Editing a nanobody against a cupin domain-containing protein

The target was a cupin domain-containing protein from Gammaproteobacteria: PLTQIFTNEAGNSSSQPLIRRNEQAEWRDPETGYIRRTVSPSNLKLPFQIVEIEFPPHSRITYETNESSRVVQQQLWVVEGKIEIQLGETSYALGQGDCLAMQLDQPVIYSNHSAQVARYILVVSNQLVPALKESL

The starting nanobody, numbered sequentially along its chain, was: EVQLVESGGGLVQAGESLRLSCAASGSLTSTYIWGWYRQPPGKQREGVAAILPEGLTRYAESVKGRFAISKANAKNTVYLQMNSLRPEDTAVYYCKVLNGTTDYWGQGTQVTVSS

Structure prediction before any mutation:
Amino acid sequence: PLTQIFTNEAGNSSSQPLIRRNEQAEWRDPETGYIRRTVSPSNLKLPFQIVEIEFPPHSRITYETNESSRVVQQQLWVVEGKIEIQLGETSYALGQGDCLAMQLDQPVIYSNHSAQVARYILVVSNQLVPALKESL
Amino acid sequence: EVQLVESGGGLVQAGESLRLSCAASGSLTSTYIWGWYRQPPGKQREGVAAILPEGLTRYAESVKGRFAISKANAKNTVYLQMNSLRPEDTAVYYCKVLNGTTDYWGQGTQVTVSS
Repeated sequence: PLTQIFTNEAGNSSSQPLIRRNEQAEWRDPETGYIRRTVSPSNLKLPFQIVEIEFPPHSRITYETNESSRVVQQQLWVVEGKIEIQLGETSYALGQGDCLAMQLDQPVIYSNHSAQVARYILVVSNQLVPALKESL
Repeated sequence: EVQLVESGGGLVQAGESLRLSCAASGSLTSTYIWGWYRQPPGKQREGVAAILPEGLTRYAESVKGRFAISKANAKNTVYLQMNSLRPEDTAVYYCKVLNGTTDYWGQGTQVTVSS
């Protein structure tokens, strides 16, 4: 303990394909308290990222987007509870096991109307793709 | 190790605009999250705006439509454009970045809005 020659943690963490649960960043939304955990290794250039959300009961979040000719694609897979997703003027009610594919090109509202936590997985493209309204 | 430096605060009159900047020194991962927070006099720190890696933004209801968060990835900098300022927007404004498992905070910049 007084004399050490071991430097374990930092020696091989970058570029590794494995990320342990305790190395995954968690972000708490300051208004609602929902928790966003980045599951995928952040130091690799992966085509997709996996994110887990823990969404509190009786909570609502609105996200806005920047306009772009290229947009992020996302799939949302519910593993526990229920969540309602409003994309523009269309609402989707998802329960356990449901999956919604969506583009992040318009405002989106997430609502958990239930008394139970909703947990869902996001698969988010790291590559921008052309928006659906392609010209030519 | 990341250090954050805020700038752009000051004294303005109600209805005017300010633009805050927060520059990060050091290395950021590819999936970091920026946030702006504020602490009004005698109150607890509260969230103002956030921008996610995928470009989604969110705002506190009290500032929605008046404030806009943006980022310049090439400069590792986040901005808060504050329009139509009100006396209740008076606060110390802090930027935060979540990088890896660590939250980094700036030291804060004072914004004072007089009527």

All structures and effects on binding described here were computed predictions, not measurements.

Round 1. R58Y and L98Y put two tyrosines into the binder. Arg58, in CDR2, had formed salt bridges with the target's Asp29 and Glu31 and rested against Ile61 and Tyr63, while Leu98, in CDR3, had touched target Ala25 and Trp27. The prediction was that the pair greatly weakened binding, so the starting sequence remained the working design. The variant could not be placed reliably on the target, leaving no contacts to explain the loss.

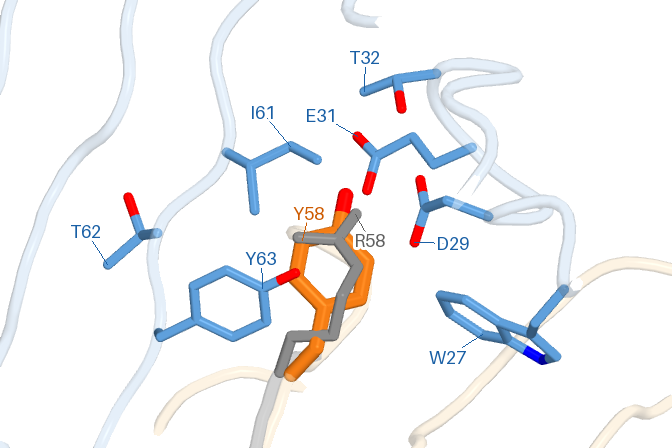
R58Y laid onto the earlier design's pose near target Asp29, Glu31 and Tyr63, with the old side chain gray, the new one orange and target residues blue. In every panel, a dashed line is a polar contact in that particular model; only those that persist from model to model count as bonds in the text.

Round 2. T31Y enlarged a CDR1 threonine that had touched the target's Thr38, Ser42 and Gln49. Binding was expected to be about the same, and the edit was set aside. The tyrosine met target Pro41, Ser42 and Gln49 and hydrogen-bonded to the Leu44 backbone, but it left Thr38, and binder Thr29 lost its contact with target Ser42. Gains and losses may have cancelled.

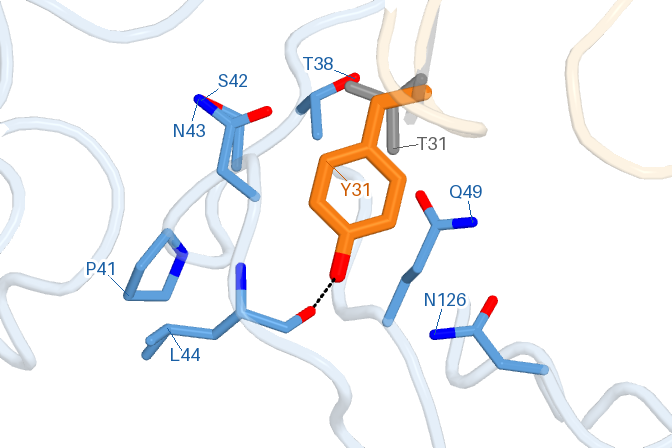
T31Y beside target Thr38, Pro41, Ser42, Leu44 and Gln49.

Round 3. L52F changed a CDR2 leucine lying against target Tyr63, and T101L changed a CDR3 threonine lying against target Glu23. Predicted affinity stood above that of the working design, and both edits were kept. Phe52 reached target Trp27 and Arg36 as well as Tyr63, Leu101 added target Gln24, and binder Glu54 gained target Val124. A phenyl ring plausibly suited the two aromatic neighbours and arginine's flat charged group, although neither edit was tested alone.

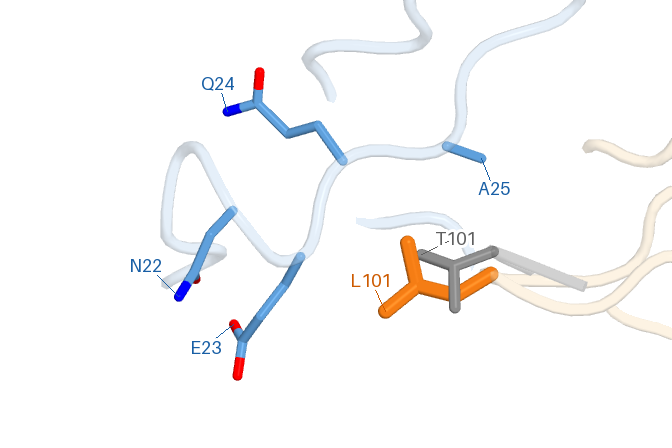
T101L beside target Asn22, Glu23, Gln24 and Ala25.

Round 4. R58D reversed the charge of the arginine paired with target Asp29 and Glu31, and Y59K replaced a CDR2 tyrosine resting on target Glu64. Together they were predicted to weaken binding sharply and were dropped. The nanobody adopted a different pose, with Asp58 against target Leu2 and Trp27, and Lys59 only grazing that leucine. Repulsion between Asp58 and the acidic patch may have contributed.

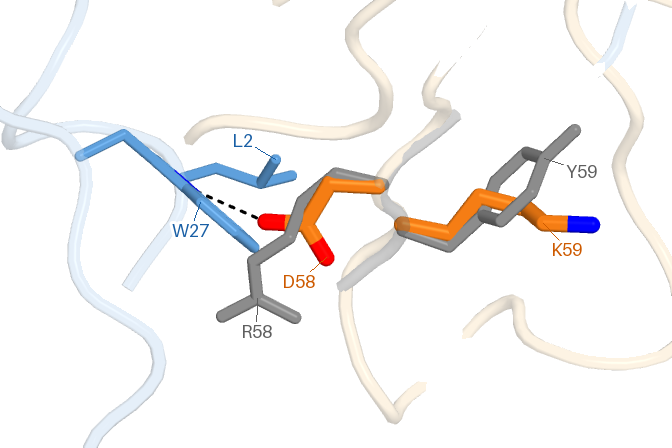
R58D and Y59K near target Leu2 and Trp27, with the old binder laid onto the new pose.

Round 5. T31Y returned, this time with R58T. Thr31 had been touching target Ser42 and Gln49, while Arg58 held its two salt bridges and touched target Ile61. The pair was expected to tighten binding and joined the working design. Tyr31 spread over target Thr38, Ser40, Pro41, Ser42 and Gln49 and hydrogen-bonded to Asn126. Thr58 sat against target Ile61 and Tyr63, so the salt bridges appeared dispensable. Round 2 hinted that tyrosine alone was insufficient, but the surrounding sequence had since changed, so the credit stayed shared.

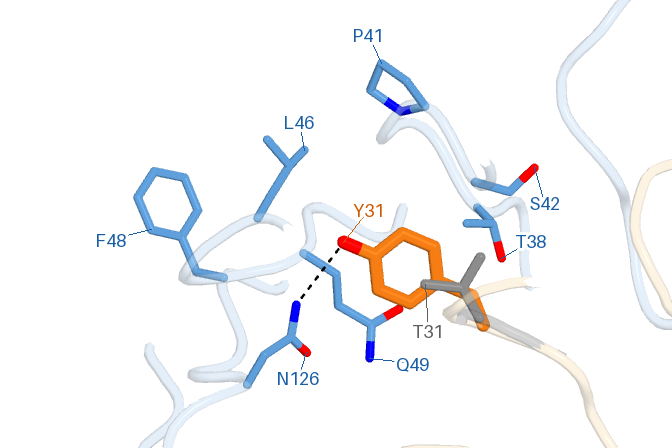
T31Y among target Thr38, Pro41, Ser42, Gln49 and Asn126.

Round 6. S30D put an acid in CDR1, where Ser30 had hydrogen-bonded to the target backbone at Ser42 and Leu44. Computed affinity fell far below that of the working design, and serine stayed. Asp30 traded those bonds for a salt bridge with target Lys45. Binder Thr29 gained contacts, while Tyr31 lost target Thr38 and Leu101 lost target Ala25. The charge may have unsettled the loop or been costly to strip of water, outweighing the new salt bridge.

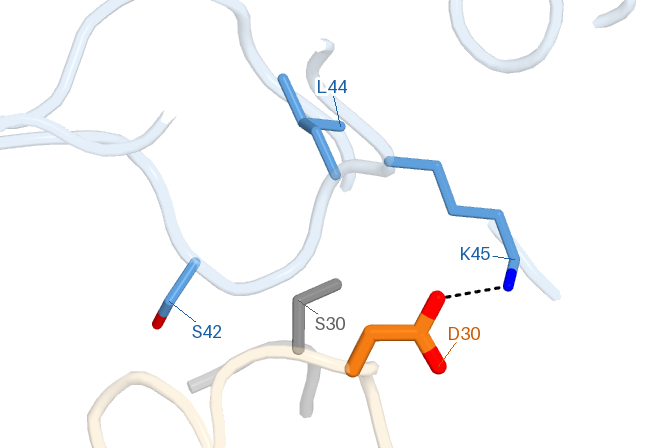
S30D beside target Ser42, Leu44 and Lys45.

Round 7. P53R replaced a CDR2 proline that had grazed target Arg36 and Gln49, and G100Y replaced a CDR3 glycine just reaching target Ala25. The prediction was much weaker binding, and neither was kept. Arg53 made little contact, Tyr100 met target Ile19 and Ser42, and CDR1 rearranged its contacts, with Tyr32 engaging as Thr29 and Ser30 let go. Proline and glycine both influence backbone shape, so either replacement could have distorted a loop.

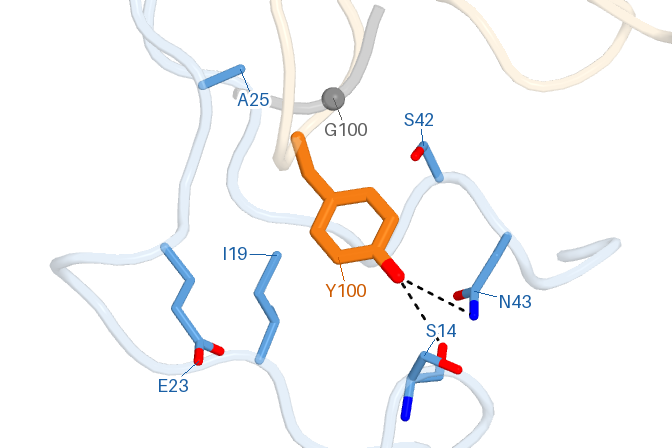
G100Y near target Ile19, Ala25 and Ser42.

Round 8. S30D was paired with G55Y. Ser30 had its two bonds to the target backbone, and Gly55, in CDR2, had brushed target Glu64 and Thr65. Binding was expected to be far weaker, so the working design stood. Asp30 made only faint contact with target Asn126, Tyr55 reached target Leu128, and binder Tyr31 and Thr58 lost some packing. Since S30D had been damaging alone, the tyrosine's own effect remained unclear.

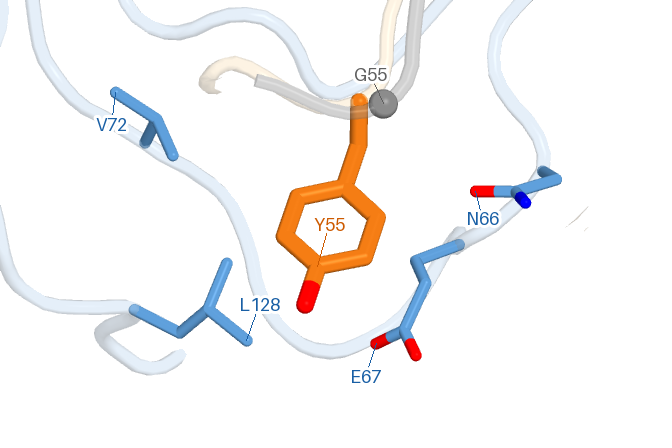
G55Y near target Asn66, Glu67, Val72 and Leu128.

Round 9. Y32A removed the ring of a CDR1 tyrosine that had no consistent contact with the target. Predicted affinity rose above that of the working design, and the edit was carried forward. Ala32 found no steady partner either, while binder Ser30 lost both bonds to the target backbone and Leu101 lost target Ala25. The contacts did not explain the gain, though a smaller residue might have let the loop settle more easily.

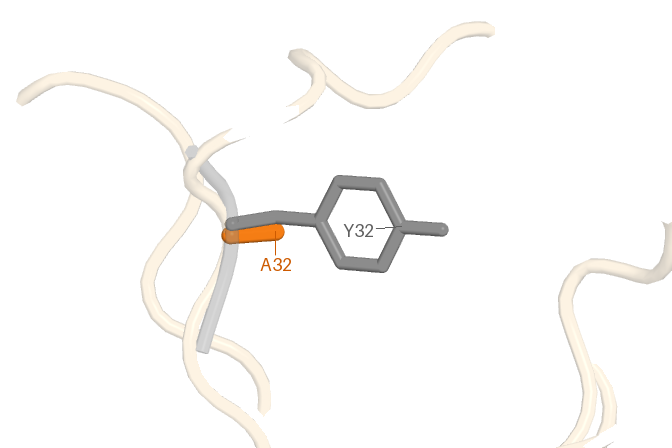
Y32A, with no target residue close enough to be drawn.

Round 10. E54R and G55A altered adjacent CDR2 residues. Glu54 had formed a salt bridge with target Arg36 and lain against Val72, Leu104 and Val124, while Gly55 had skimmed target Glu64 to Asn66. The pair was predicted to weaken binding and was discarded. Arg54 touched target Val72, Asn126 and Leu128, bonding to the Asn126 backbone, and Ala55 stayed peripheral. Binder Leu56 also lost target Tyr63. Giving up the salt bridge was a likely cost, though this round did not isolate it.

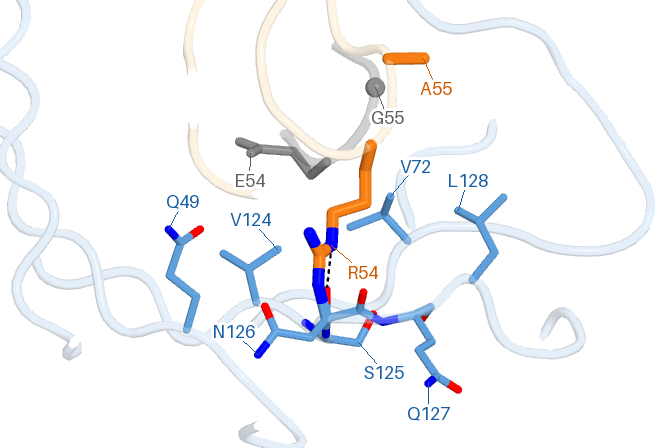
E54R and G55A near target Val72, Val124, Asn126 and Leu128.

Round 11. T57L and Y59L changed two CDR2 residues facing target Glu64. Thr57 had hydrogen-bonded to its backbone through both main chain and side chain, and Tyr59 had leaned on it. Binding was expected to be essentially no different, and neither edit was adopted. Leu57 kept the main-chain bond and lay against that glutamate, while Leu59 hardly reached it. The backbone pairing, which needs no particular side chain, probably mattered most here.

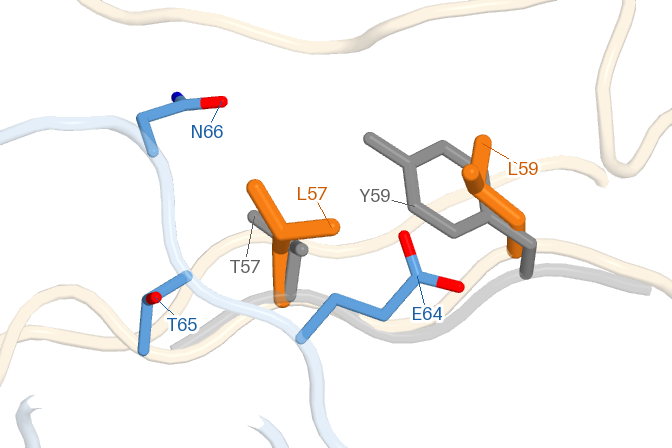
T57L and Y59L beside target Glu64, Thr65 and Asn66.

Round 12. L56I reshaped a CDR2 leucine touching target Tyr63 and Leu104, and T58G removed the side chain touching target Ile61 and Tyr63. Modelled affinity lay far below that of the working design, which was retained. No dependable pose emerged, so contacts offered no explanation. Glycine may have removed packing and loosened the backbone, but isoleucine could also have contributed.

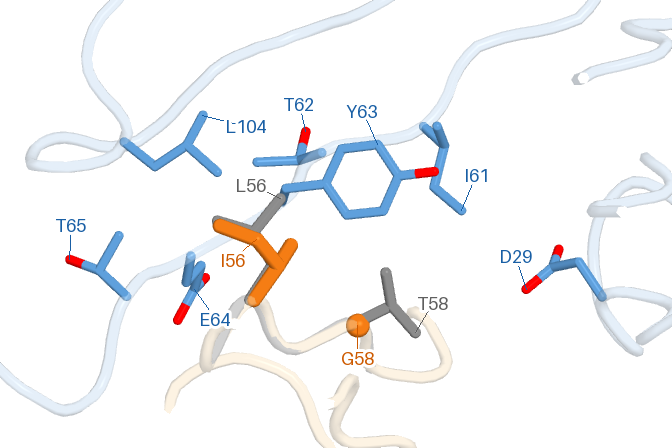
L56I and T58G laid onto the earlier design's pose near target Ile61, Tyr63 and Leu104.

Round 13. L56T put a smaller, more polar residue in place of the same leucine on target Tyr63 and Leu104. The prediction was roughly unchanged binding, and leucine stayed. Thr56 kept both partners, the binder's Gly55 backbone gained a hydrogen bond to target Asn66, and binder Thr57 lost its side-chain bond to target Glu64. The site apparently did not require a full leucine.

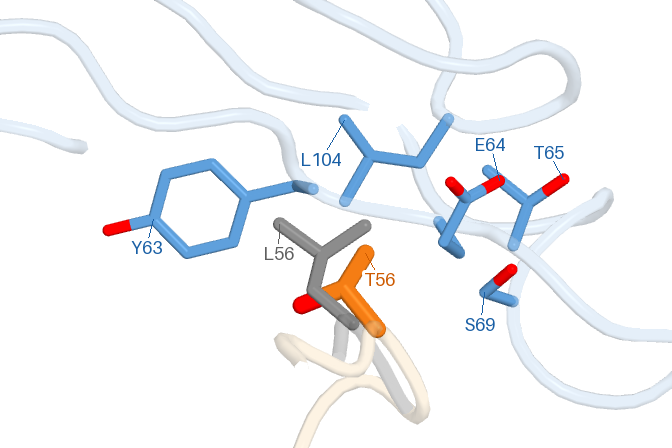
L56T beside target Tyr63, Glu64 and Leu104.

Round 14. Y31L replaced the ring covering target Thr38, Ser40, Ser42 and Gln49, and G55K replaced the glycine lightly touching target Glu64 to Asn66. These edits were expected to make little difference to binding and were left out. Leu31 kept all those partners except Ser40, and Lys55 made only glancing contacts. Leucine seemed able to supply most of the tyrosine's packing.

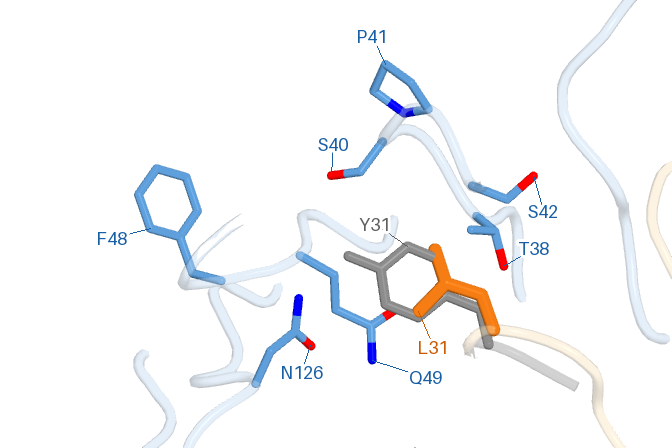
Y31L among target Thr38, Ser40, Ser42 and Gln49.

Round 15. S30T added a methyl group to a serine now scarcely touching target Ser42, and Y59F removed the hydroxyl from the tyrosine on target Glu64. Predicted affinity stood about level with that of the working design, which went on unchanged. Both new residues kept the old contacts, suggesting that the methyl was tolerated and the hydroxyl contributed little.

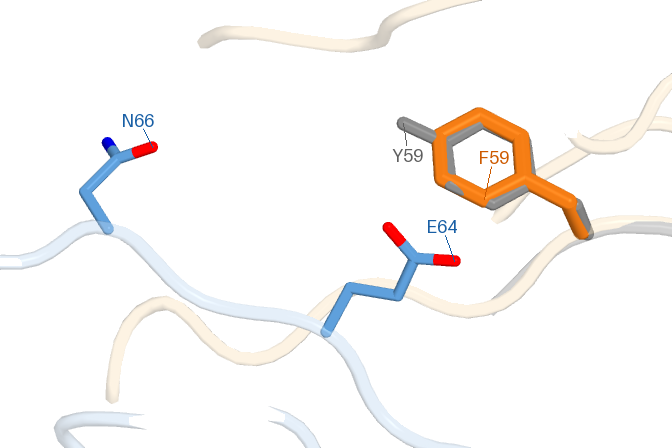
Y59F beside target Glu64 and Asn66.

Round 16. A50N and F52W enlarged two CDR2 residues. Both had touched target Trp27, and Phe52 had also met target Arg36 and Tyr63. The pair was predicted to leave binding much as it was and was not taken up. Asn50 and Trp52 retained those partners, although the binder's framework Tyr37 lost target Pro30. There seemed to be room for a larger ring, but nothing new for it to reach.

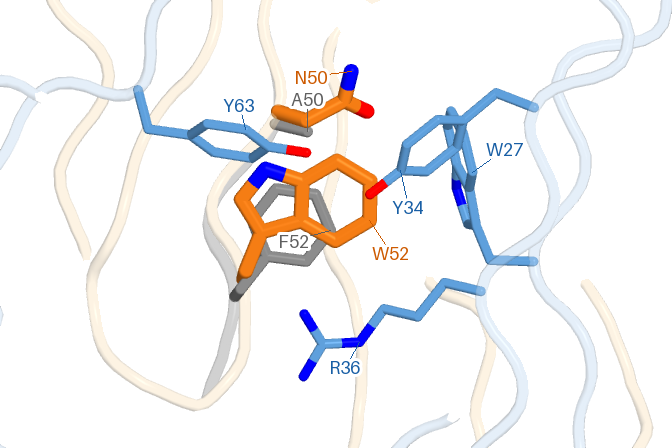
F52W and A50N among target Trp27, Tyr34, Arg36 and Tyr63.

Round 17. E54D shortened by one carbon the acid that had paired with target Arg36 and touched Val72, Leu104 and Val124. Binding was expected to become much weaker, so glutamate stayed. Asp54 lost the salt bridge and retained only target Leu104. Because this lone edit preserved the charge, reach was the likely issue: glutamate could meet the arginine while laying its carbons against the hydrophobic residues.

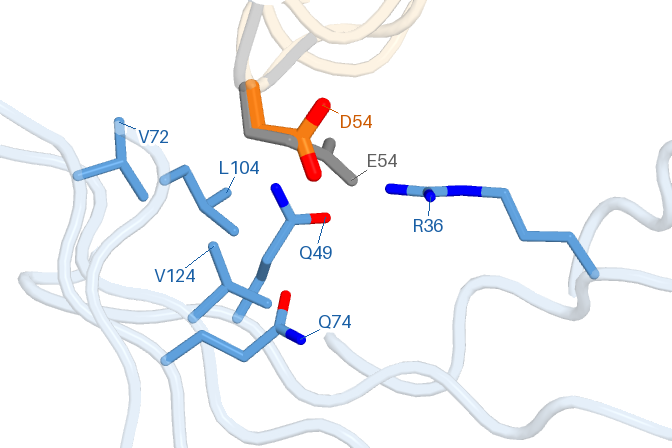
E54D near target Arg36, Val72, Leu104 and Val124.

Round 18. Y31P replaced the tyrosine on target Thr38, Ser40, Ser42 and Gln49, and F52Y added a hydroxyl to the ring among target Trp27, Arg36 and Tyr63. Computed affinity dropped far below that of the working design, and both were rejected. Pro31 kept only target Ser42. Tyr52 held its partners and hydrogen-bonded to target Trp27 and Asp29, but binder Ala50 left that tryptophan and binder Glu61 approached the like-charged target Glu31. Lost CDR1 packing, a shift to accommodate the hydroxyl, or both could have been responsible.

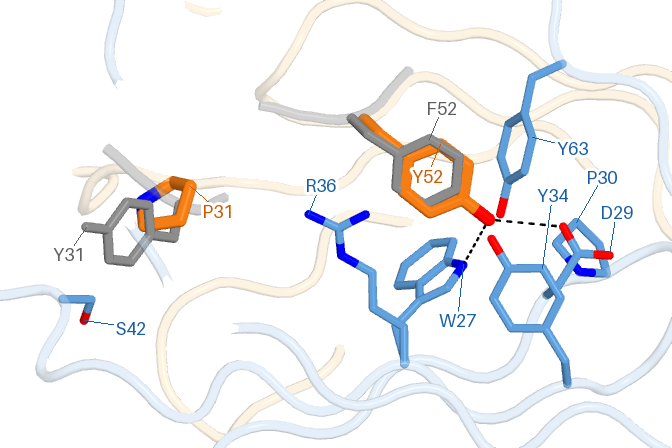
F52Y and Y31P with target Trp27, Asp29, Arg36, Ser42 and Tyr63.

The best design carried T31Y, Y32A, L52F, R58T and T101L and was predicted to bind far better than the start: EVQLVESGGGLVQAGESLRLSCAASGSLTSYAIWGWYRQPPGKQREGVAAIFPEGLTTYAESVKGRFAISKANAKNTVYLQMNSLRPEDTAVYYCKVLNGLTDYWGQGTQVTVSS

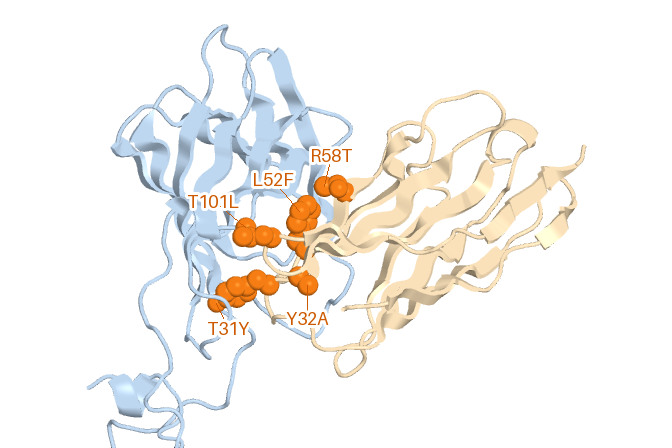
The whole final complex, with the target pale blue, the binder pale orange and side chains that differ from the start as orange spheres.

The predictions favored an interface centred on the binder's CDR2. At position 52 they favored an aromatic ring among target Trp27, Arg36 and Tyr63, with phenylalanine sufficient and tryptophan tolerated. The clearest preference was glutamate at 54, long enough to reach target Arg36. Leucine or threonine at 56, backbone pairing from 57 to target Glu64, and a compact threonine at 58 against target Ile61 and Tyr63 completed this core. Around it, tyrosine or leucine at 31 covered the patch near target Ser42, binder Ile33, Ala50 and Leu98 gathered around target Trp27, and binder Leu101 met target Glu23. Alanine was preferred to tyrosine at 32, while 59 accepted other hydrophobic residues.

The predictions argued most directly against aspartate at binder positions 30 and 54. Tyrosine, aspartate or glycine at 58, arginine at 54, and the pairs P53R with G100Y and Y31P with F52Y were also disfavored, though each was seen only in a double edit. Overall, they favored side chains that fitted the existing packing, and an extra salt bridge or hydrogen bond was no guarantee of a better design.